The binder, an antibody Fv, covers a short helix on its target along with the loops on either side of it and another loop nearer the N-terminus. The target is a PDZ domain-containing protein from Clupeocephala, and the sequence here may be just one domain of it.

Target sequence: MSKVIQKKNHWTTKVNECAVLKDARGDLNVQLLGGAENGEFAYIGQVNDGVVVYKNGKLTEGALILEVENLPISGLPLYDVQTVIKNCSGPIRLRTVRQGKR

Starting design: VH: QVQLVQSGGGVVQPRRSLRLSCAASGFTLRKEFIHWVRQAPGKGLEWVAVILGSSNRTYYADSVKGRFTVSRDNSKNTLYLQMNSLRAEDTSVYYCARLEELSTPGGGERAALVTWGQGTLVTVSS VL: QPVLTQPPSASGSPGQRVTISCSGSSSDFEYTDMNWYQQLPGTAPKLLIYSNNNRPSGVPDRFSGSKSGTSASLAISGLQSEDEAVYYCAASLGLGRNGVVFGGGTKLTVL

Predicted starting complex, target first:
């Protein structure tokens, strides 16, 4: 695609924000994948739509994770990202971006 | 036996620096989330900082950001709190504490500060 | 900034039941776990209750916790002289926001 088309599409595309509640077991019911130890950006895997509970917003499978609880997580191993989530006992705020492909 | 043994406190003048140590015994510090919590004399507990697992990324309370630095030396199994530009309001007992996972009756796990160091007094006196 | 408010003091006689309240200042505390710490004079804090109502190994069952909405309570039944300590509620709101928020502490006096 030309730069003009990509610029227009990027201009209208924004970061998604959501807050996901933990269930009684402490689970978000959202699979996290990737991470620095796998040579990948962290991203959203399977979202168990029948079980996951949002305070606001919604997650999309495949979305890249930019921040967890206001912490930029770029360059973190997935283990650290998961432990940041475990350290917070309330709703988990996530900033994500859908991977830009047609 | 799992322990965090602290050292390095003392009396210092304002605007000076001090480094506290927190040595781990009975476990390897390398992948642990360790918090620093302080307590002014006669006052309550105040969260100060945390160092994350293997990344060594650190986060700080606004009251100390830019002045305090947490670091980890895995070869000595020891955590350090470097305190610069000290102020009178930094006078406190400083604790290091380990974030640990505990089981719940539902089969889940929850995190809490379980292993605490014995505390180190820092007095900033003009 | 989110605040946990506790009464500064509480008292009771041996054998009595006392409760210590902990009130969160904002909706941020509504879905958070509450932990409780006991601090005996001259010692480091010790985890007493985690995730609202669970006791770590070694904590007697006369200590109990509960949480409803943004408010939590620690109850101590069969009060004993060794329970004289300061008690803190605490909640972790996230490392990128406020870290761990502690209540102001409640000094419990026995007799």
């Amino acid at each position: 695609m030309s730069k003009v088309i990509q610029k227009k599409n990027h201009w209208t595309t924004k970061v998604n924000e959501c807050a996901v509640l933990k269930d009684a077991r402490g689970d978000l019911n959202v699979q996290l994948l990737g991470g620095a130890e796998n040579g990948e950006f962290a991203y959203i895997g399977q979202v168990n739509d029948g079980v996951v509970v949002y305070k606001n917003g919604k997650l999309t499978e495949g979305a890249l994770i930019l921040e967890v609880e206001n912490l930029p997580i770029s360059g973190l191993p997935l283990y650290d990202v998961q432990t940041v989530i475990k350290n917070c006992s309330g709703p988990i705020r996530l900033r994500t971006v859908r991977q830009g492909k047609r | 036996q799992v322990q965090l043994v602290q050292s390095g406190g003392g009396v210092v003048q304002p605007r000076r620096s001090l480094r506290l140590s927190c040595a781990a015994s009975g476990f390897t510090l390398r992948k642990e989330f360790i918090h620093w919590v302080r307590q002014a004399p006669g006052k309550g507990l105040e969260w100060v900082a945390v160092i994350l697992g293997s990344s060594n990324r650190t986060y700080y309370a606004d009251s100390v950001k830019g002045r305090f630095t947490v670091s980890r030396d895995n070869s000595k199994n020891t955590l350090y709190l470097q305190m610069n530009s000290l102020r009178a309001e930094d006078t406190s007992v400083y604790y290091c504490a380990r974030l640990e996972e505990l089981s719940t009756p539902g089969g889940g796990e929850r995190a809490a500060l379980v292993t605490w160091g014995q505390g180190t007094l820092v007095t900033v006196s003009s | 900034q989110p605040v946990l408010t506790q009464p500064p003091s509480a008292s009771g006689s041996p054998g009595q039941r006392v409760t210590i309240s902990c009130s969160g200042s904002s909706s941020d505390f509504e879905y958070t776990d509450m932990n409780w710490y006991q601090q005996l004079p001259g010692t480091a804090p010790k985890l007493l209750i985690y995730s609202n109502n669970n006791r770590p190994s070694g904590v007697p069952d006369r200590f109990s916790g509960s949480k409803s909405g943004t408010s939590a309570s620690l109850a101590i039944s069969g009060l004993q002289s060794e329970d004289e300590a300061v008690y803190y509620c605490a909640a972790s709101l996230g490392l990128g926001r406020n870290g761990v928020v502690f209540g102001g502490g409640t000094k419990l006096t026995v007799l």

All structures and binding effects here come from computation, and none has been measured. Binder residues are labelled heavy or light and numbered sequentially along each chain, without an antibody numbering scheme. Residues with no chain label belong to the target. Each change is made on, and compared with, the best design so far, which I call the working design.

## Trial 1: light T32→I

The way I see the prediction, light T32→I is a non-event for binding. This CDR-L1 threonine rests against S89 and G90, in the loop after the target helix, while isoleucine keeps only the G90 contact. Both side chains are β-branched, and making this one greasier brings no new surface within reach. The threonine stays.

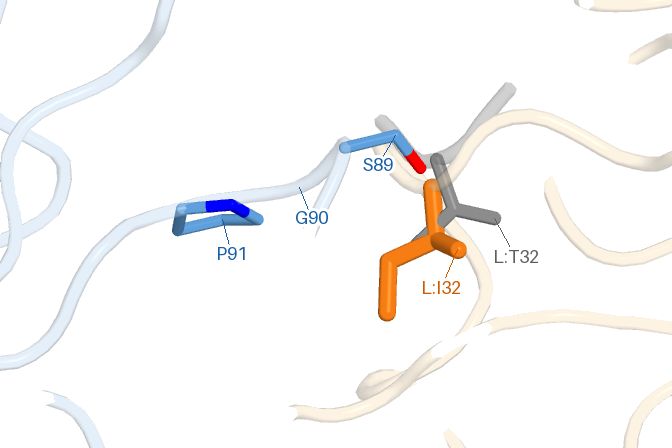
Light T32→I beside target S89, G90 and P91, with the old side chain in gray, the new one in orange and target residues in blue. Each close-up shows one of several predicted models, with close polar atoms joined by dashes; the text follows the consensus of the predictions, so the two can differ.

## Trial 2: heavy L99→Y

Should heavy L99→Y be adopted, the target is expected to be held about equally tightly. The CDR-H3 leucine lies against N87 at the end of the helix. Tyrosine preserves that packing and adds a hydrogen bond to the N87 backbone. Elsewhere, heavy L52 gains contact with D80 and light L95 loses L71. The gains and losses may simply cancel, and the working design keeps leucine.

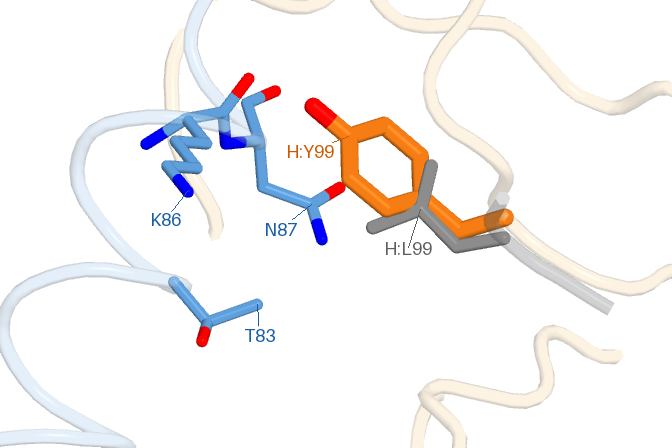
Heavy L99→Y with target T83, K86 and N87.

## Trial 3: light S92→N

Light S92→N leaves the predicted hold on the target much as it was. This CDR-L3 serine hydrogen-bonds to both the side chain and backbone of N87, and to S89. Asparagine retains the bond to the N87 backbone and one from its own backbone to S89, but drops the N87 side-chain bond and the backbone-to-backbone link with S89. The remaining bonds apparently suffice, though the change is not kept.

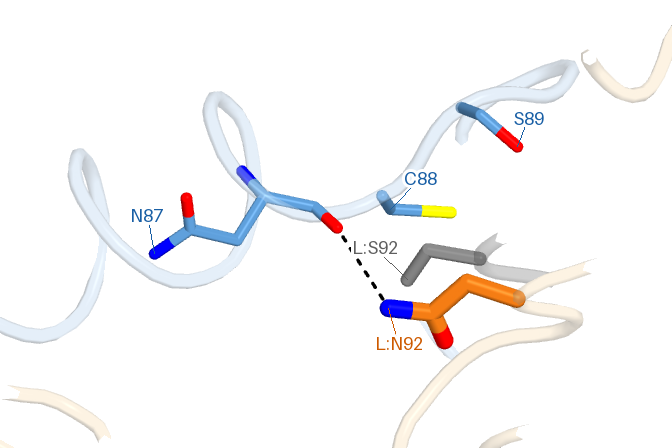
Light S92→N with target N87, C88 and S89.

## Trial 4: light S92→Q

Following light S92→Q, the modelled complex shows improved binding. Glutamine bonds to the N87 backbone and preserves the backbone-to-backbone link with S89 that asparagine loses. Its extra methylene may let the amide settle without disturbing the loop. Serine makes those bonds too, however, and more besides, so the contacts do not explain the gain. Light Q92 enters the working design.

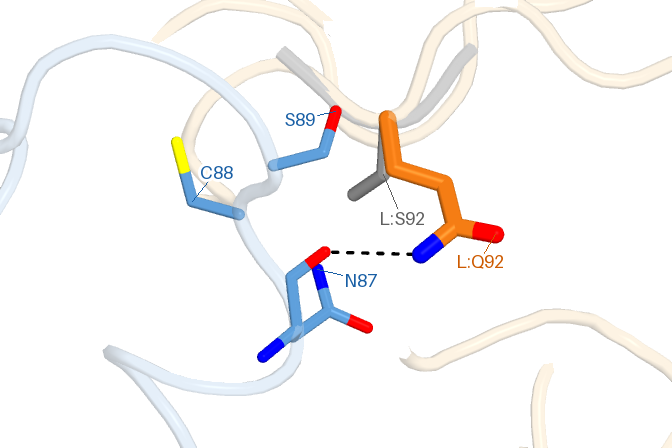
Light S92→Q with target N87, C88 and S89.

## Trial 5: heavy S54→G

No effect on affinity is expected from heavy S54→G. This CDR-H2 serine bonds to D80, near the start of the helix, through both its hydroxyl and its backbone. Glycine can offer only the backbone bond, which it keeps. I infer that the hydroxyl contributes little here. With nothing gained, serine remains.

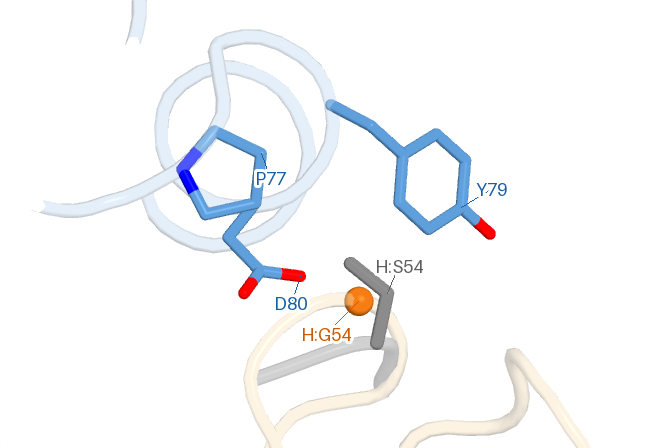
Heavy S54→G with target P77, Y79 and D80.

## Trial 6: heavy S55→R

As I read the model, heavy S55→R is a loss for binding. This neighboring serine also engages D80 through backbone and side chain. Arginine might look like a natural partner for aspartate, but it gives up those bonds and lies along L76 and P77 instead. Heavy R57 also loses its bonds to the P72 and S74 backbones, and heavy L52 slips off V84. The site probably suits a short hydrogen-bond donor that fits close to D80, so the change is dropped.

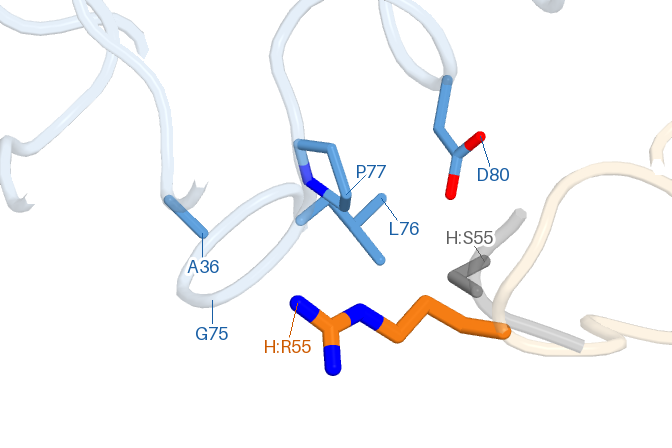
Heavy S55→R with target A36, G75, L76, P77 and D80.

## Trial 7: heavy L99→Q

With heavy L99→Q in place, the target is predicted to be held more weakly. Glutamine only grazes N87, where leucine sits firmly. Around it, the heavy H35 bond to N87, the heavy E101 salt bridge to K86 and the heavy R110 bond to the D23 backbone all disappear. A new salt bridge from heavy E109 to K86 and a bond from light Q92 to N87 do not compensate. Since tyrosine is tolerated, the position seems to need a broad nonpolar face against N87. Leucine stays.

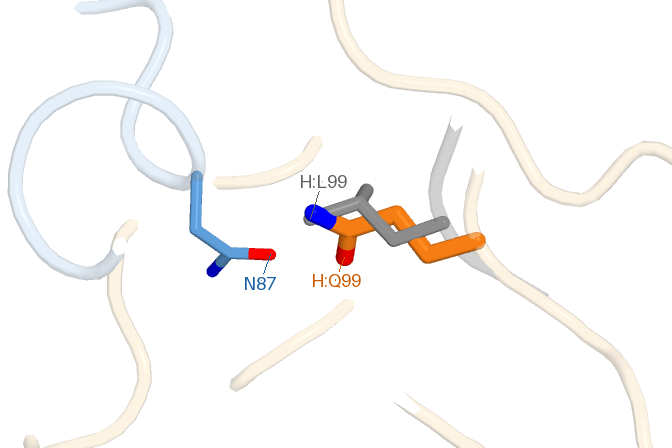
Heavy L99→Q with target N87.

## Trial 8: heavy Y59→F

Heavy Y59→F loosens the computed hold on the target. Either ring at this CDR-H2 position contacts L71, in the loop before the helix. The differences lie elsewhere: heavy F33 loses V84, heavy R57 loses its bond to the S74 backbone, and light G96 loses its backbone link to E69. The hydroxyl has no bond of its own to the target, so any role for it is probably indirect. Tyrosine is retained.

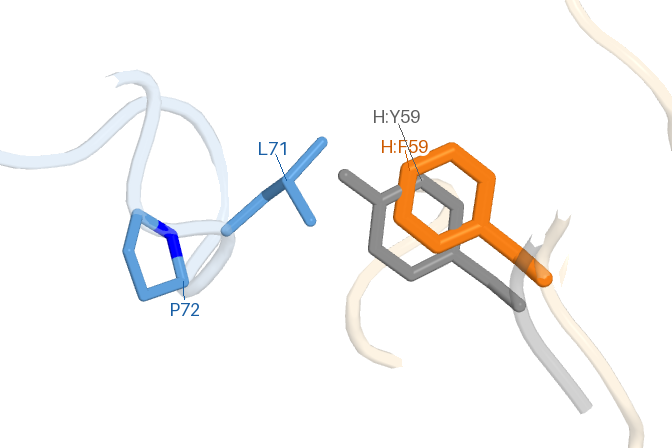
Heavy Y59→F with target L71 and P72.

## Trial 9: light G94→I

After light G94→I, predicted binding is severely impaired. The CDR-L3 glycine just brushes E69 and C88. With isoleucine, the model finds no reliable placement for the binder, so there are no new contacts to interpret. Glycine can adopt backbone angles that a β-branched residue cannot, and either that freedom or its small size may be essential here. The working design is unchanged.

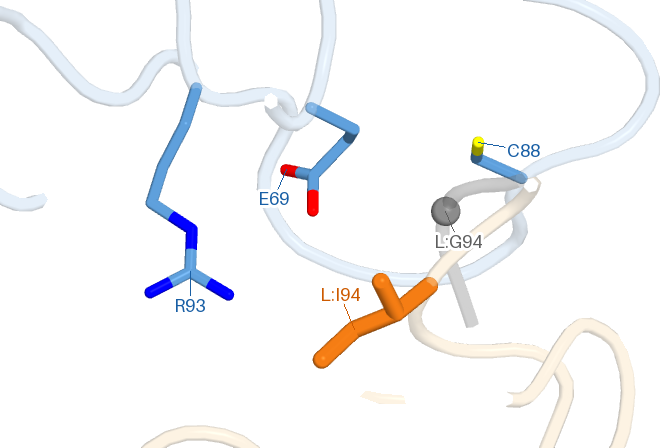
Light G94→I with target E69, C88 and R93.

## Trial 10: heavy G53→P

The expected effect of heavy G53→P on affinity is beneficial. Glycine at this CDR-H2 position hardly reaches D80, whereas the proline ring nestles against Y79 and T83, and heavy S54 gains contact with P77. Proline plausibly fills empty space along the helix while stiffening the loop. The same contacts to V84, S74 and E69 vanish as with heavy Y59→F, so losing them does not by itself decide the outcome. Heavy P53 is carried forward.

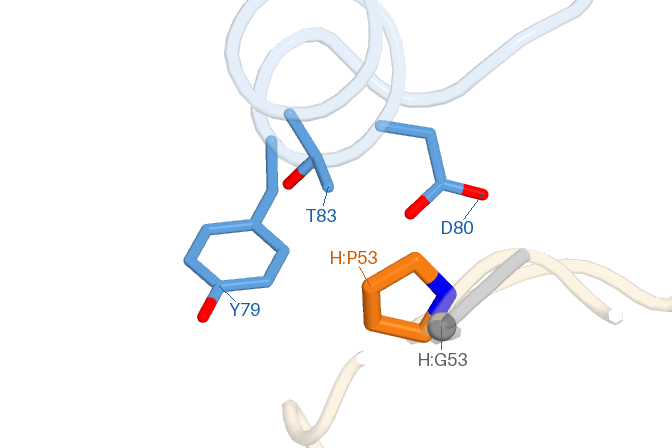
Heavy G53→P with target Y79, D80 and T83.

## Trial 11: heavy F33→Y

To my eye, the model makes heavy F33→Y a large loss for binding. Both rings at this CDR-H1 position lie against T83 and N87. Elsewhere, a heavy S54 bond to D80 and the heavy G106 bond to R25 go, while heavy R57 regains the S74 backbone and light D28 forms a salt bridge with R93. That reshuffle hardly explains so large a drop. My guess is that the added hydroxyl has no room or no partner against the helix. Phenylalanine stays.

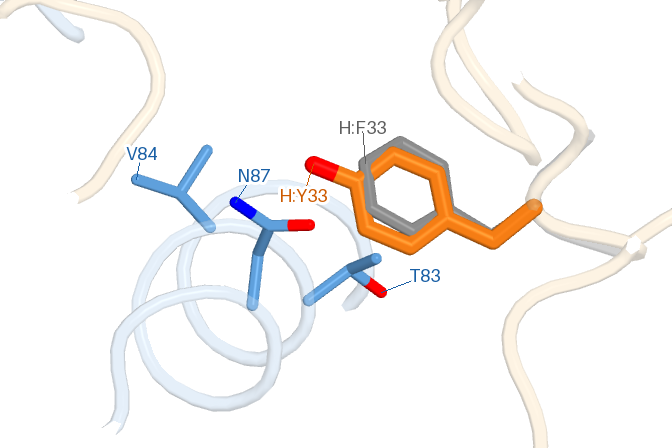
Heavy F33→Y with target T83, V84 and N87.

## Trial 12: light G99→A

If light G99→A is adopted, the target is expected to be held more tightly. The CDR-L3 glycine makes no consistent contact with the target, but alanine forms a hydrogen bond to N87 through its backbone. Glycine has the same backbone groups, so the methyl probably helps by favoring a loop shape that points them toward N87. Light A99 joins the working design.

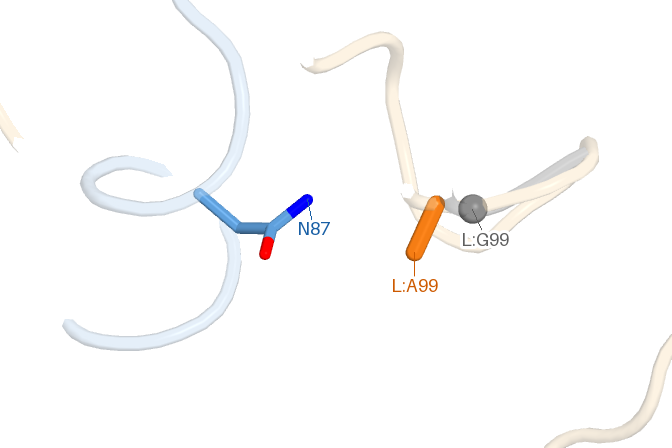
Light G99→A with target N87.

## Trial 13: heavy L52→I

Heavy L52→I leaves the modelled grip on the target far looser. This CDR-H2 leucine spans L76, D80 and V84, where the preceding loop meets the helix. Isoleucine loses L76 and only skims the other two. Heavy K31 also comes off Y79 and heavy S54 off P77, although light L95 gains V84 and light G96 regains E69. The two side chains are isomers, which points to shape: branching nearer the backbone seems to spoil the fit. Leucine is kept.

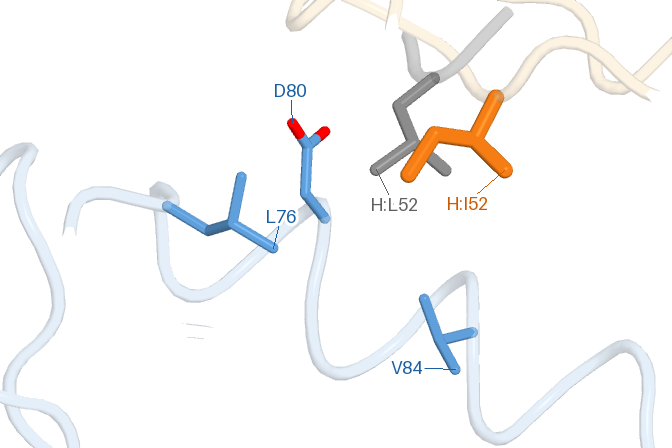
Heavy L52→I with target L76, D80 and V84.

## Trial 14: heavy P53→N

Following heavy P53→N, the complex shows a steep fall in predicted binding. The proline's contacts with Y79 and T83 disappear, and asparagine finds no lasting partner. Next door, heavy S54 loses P77 and its backbone bond to D80, while light G96 recovers its link to E69. Together with the glycine comparison, this suggests that proline both supplies nonpolar contact and positions the loop. It stays in the working design.

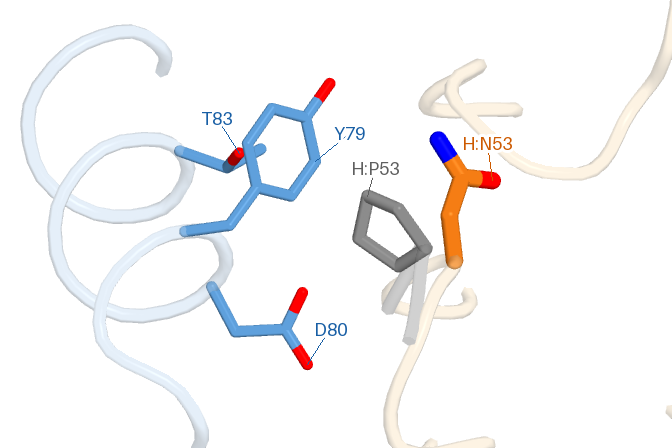
Heavy P53→N with target Y79, D80 and T83.

## Trial 15: light L93→I

The computed effect of light L93→I on affinity is strongly detrimental. This CDR-L3 leucine has only a glancing contact with C88, yet the isoleucine variant yields no trustworthy bound structure. The contacts therefore cannot explain the result. Leucine may support the loop's shape in a way that a β-branched residue cannot, and it is retained.

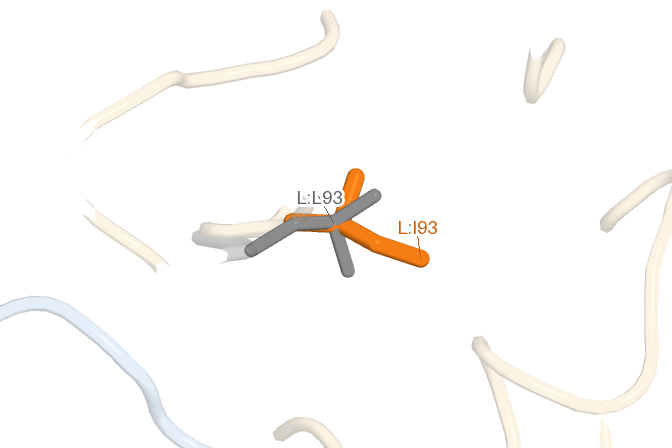
Light L93→I laid onto the working design's pose, with no target residue close enough to draw.

## Trial 16: light T32→Y

The way I read the prediction, light T32→Y is a gain for binding. In the current working design, the threonine contacts only G90. Tyrosine stretches across C88, G90 and P91. In addition, light D28 forms a salt bridge with K55, light Q92 bonds to the N87 side chain and heavy L99 reaches K86. Aromatic rings pair well with glycine and proline surfaces, so reach and flatness may be what isoleucine lacks, though that trial uses an earlier working design. Light Y32 is carried forward.

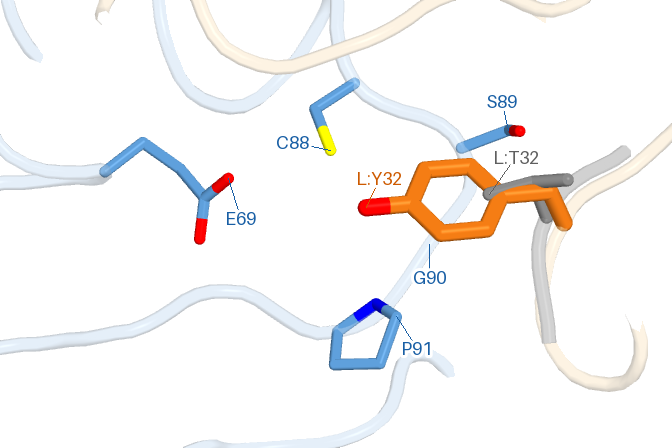
Light T32→Y with target E69, C88, S89, G90 and P91.

## Trial 17: heavy F33→M

Should heavy F33→M be adopted, the predicted hold on the target is about the same. Methionine contacts T83 and N87 just as phenylalanine does, and heavy L52 picks up V84. Aromaticity therefore seems optional. Set beside the tyrosine result, this suggests a site that accepts nonpolar bulk but not a rigid, hydroxyl-tipped ring. The working design keeps phenylalanine.

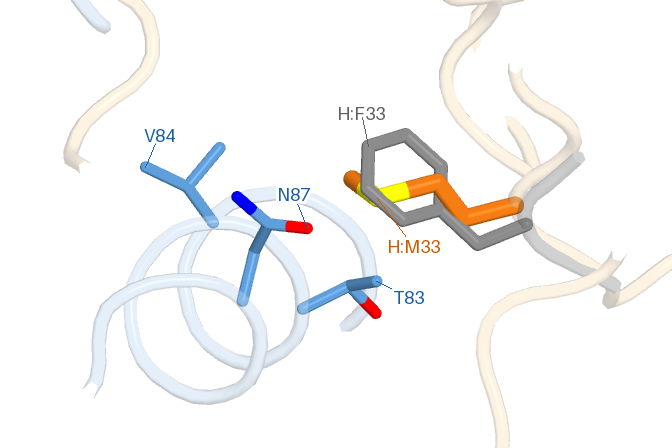
Heavy F33→M with target T83, V84 and N87.

## The resulting design

The best design combines heavy G53→P with light T32→Y, S92→Q and G99→A. It is predicted to bind far better than the starting design, and its modelled interface is confident.

Final design: VH: QVQLVQSGGGVVQPRRSLRLSCAASGFTLRKEFIHWVRQAPGKGLEWVAVILPSSNRTYYADSVKGRFTVSRDNSKNTLYLQMNSLRAEDTSVYYCARLEELSTPGGGERAALVTWGQGTLVTVSS VL: QPVLTQPPSASGSPGQRVTISCSGSSSDFEYYDMNWYQQLPGTAPKLLIYSNNNRPSGVPDRFSGSKSGTSASLAISGLQSEDEAVYYCAAQLGLGRNAVVFGGGTKLTVL

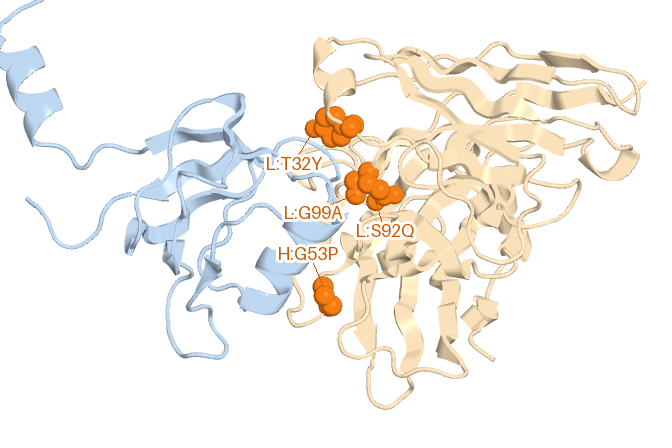
The whole final complex, with the target in pale blue, the binder in pale orange and side chains that differ from the start as orange spheres.

## What this target wants

Along the helix, the predictions favor closely fitted nonpolar side chains: leucine at heavy 52 against L76 and D80, proline at heavy 53 against Y79 and T83, and phenylalanine or methionine at heavy 33 against T83 and N87. Heavy 99 takes leucine or tyrosine over N87. D80 suits serine at heavy 55, while the hydroxyl at heavy 54 appears dispensable. Over L71, they favor tyrosine at heavy 59.

At the end of the helix and beyond, they favor hydrogen bonds to N87 and S89, with glutamine at light 92 and alanine at light 99, plus tyrosine at light 32 across C88, G90 and P91. Heavy H35 bonds to N87, heavy R57 to the P72 and S74 backbones, and CDR-H3 to D23 and R25, but none of these contacts is tested directly.

The predictions argue against isoleucine at heavy 52, light 93 or light 94, polar amides at heavy 53 or heavy 99, and arginine at heavy 55. They also warn against changes that merely look conservative: both adding a hydroxyl to heavy F33 and removing one from heavy Y59 weaken modelled binding.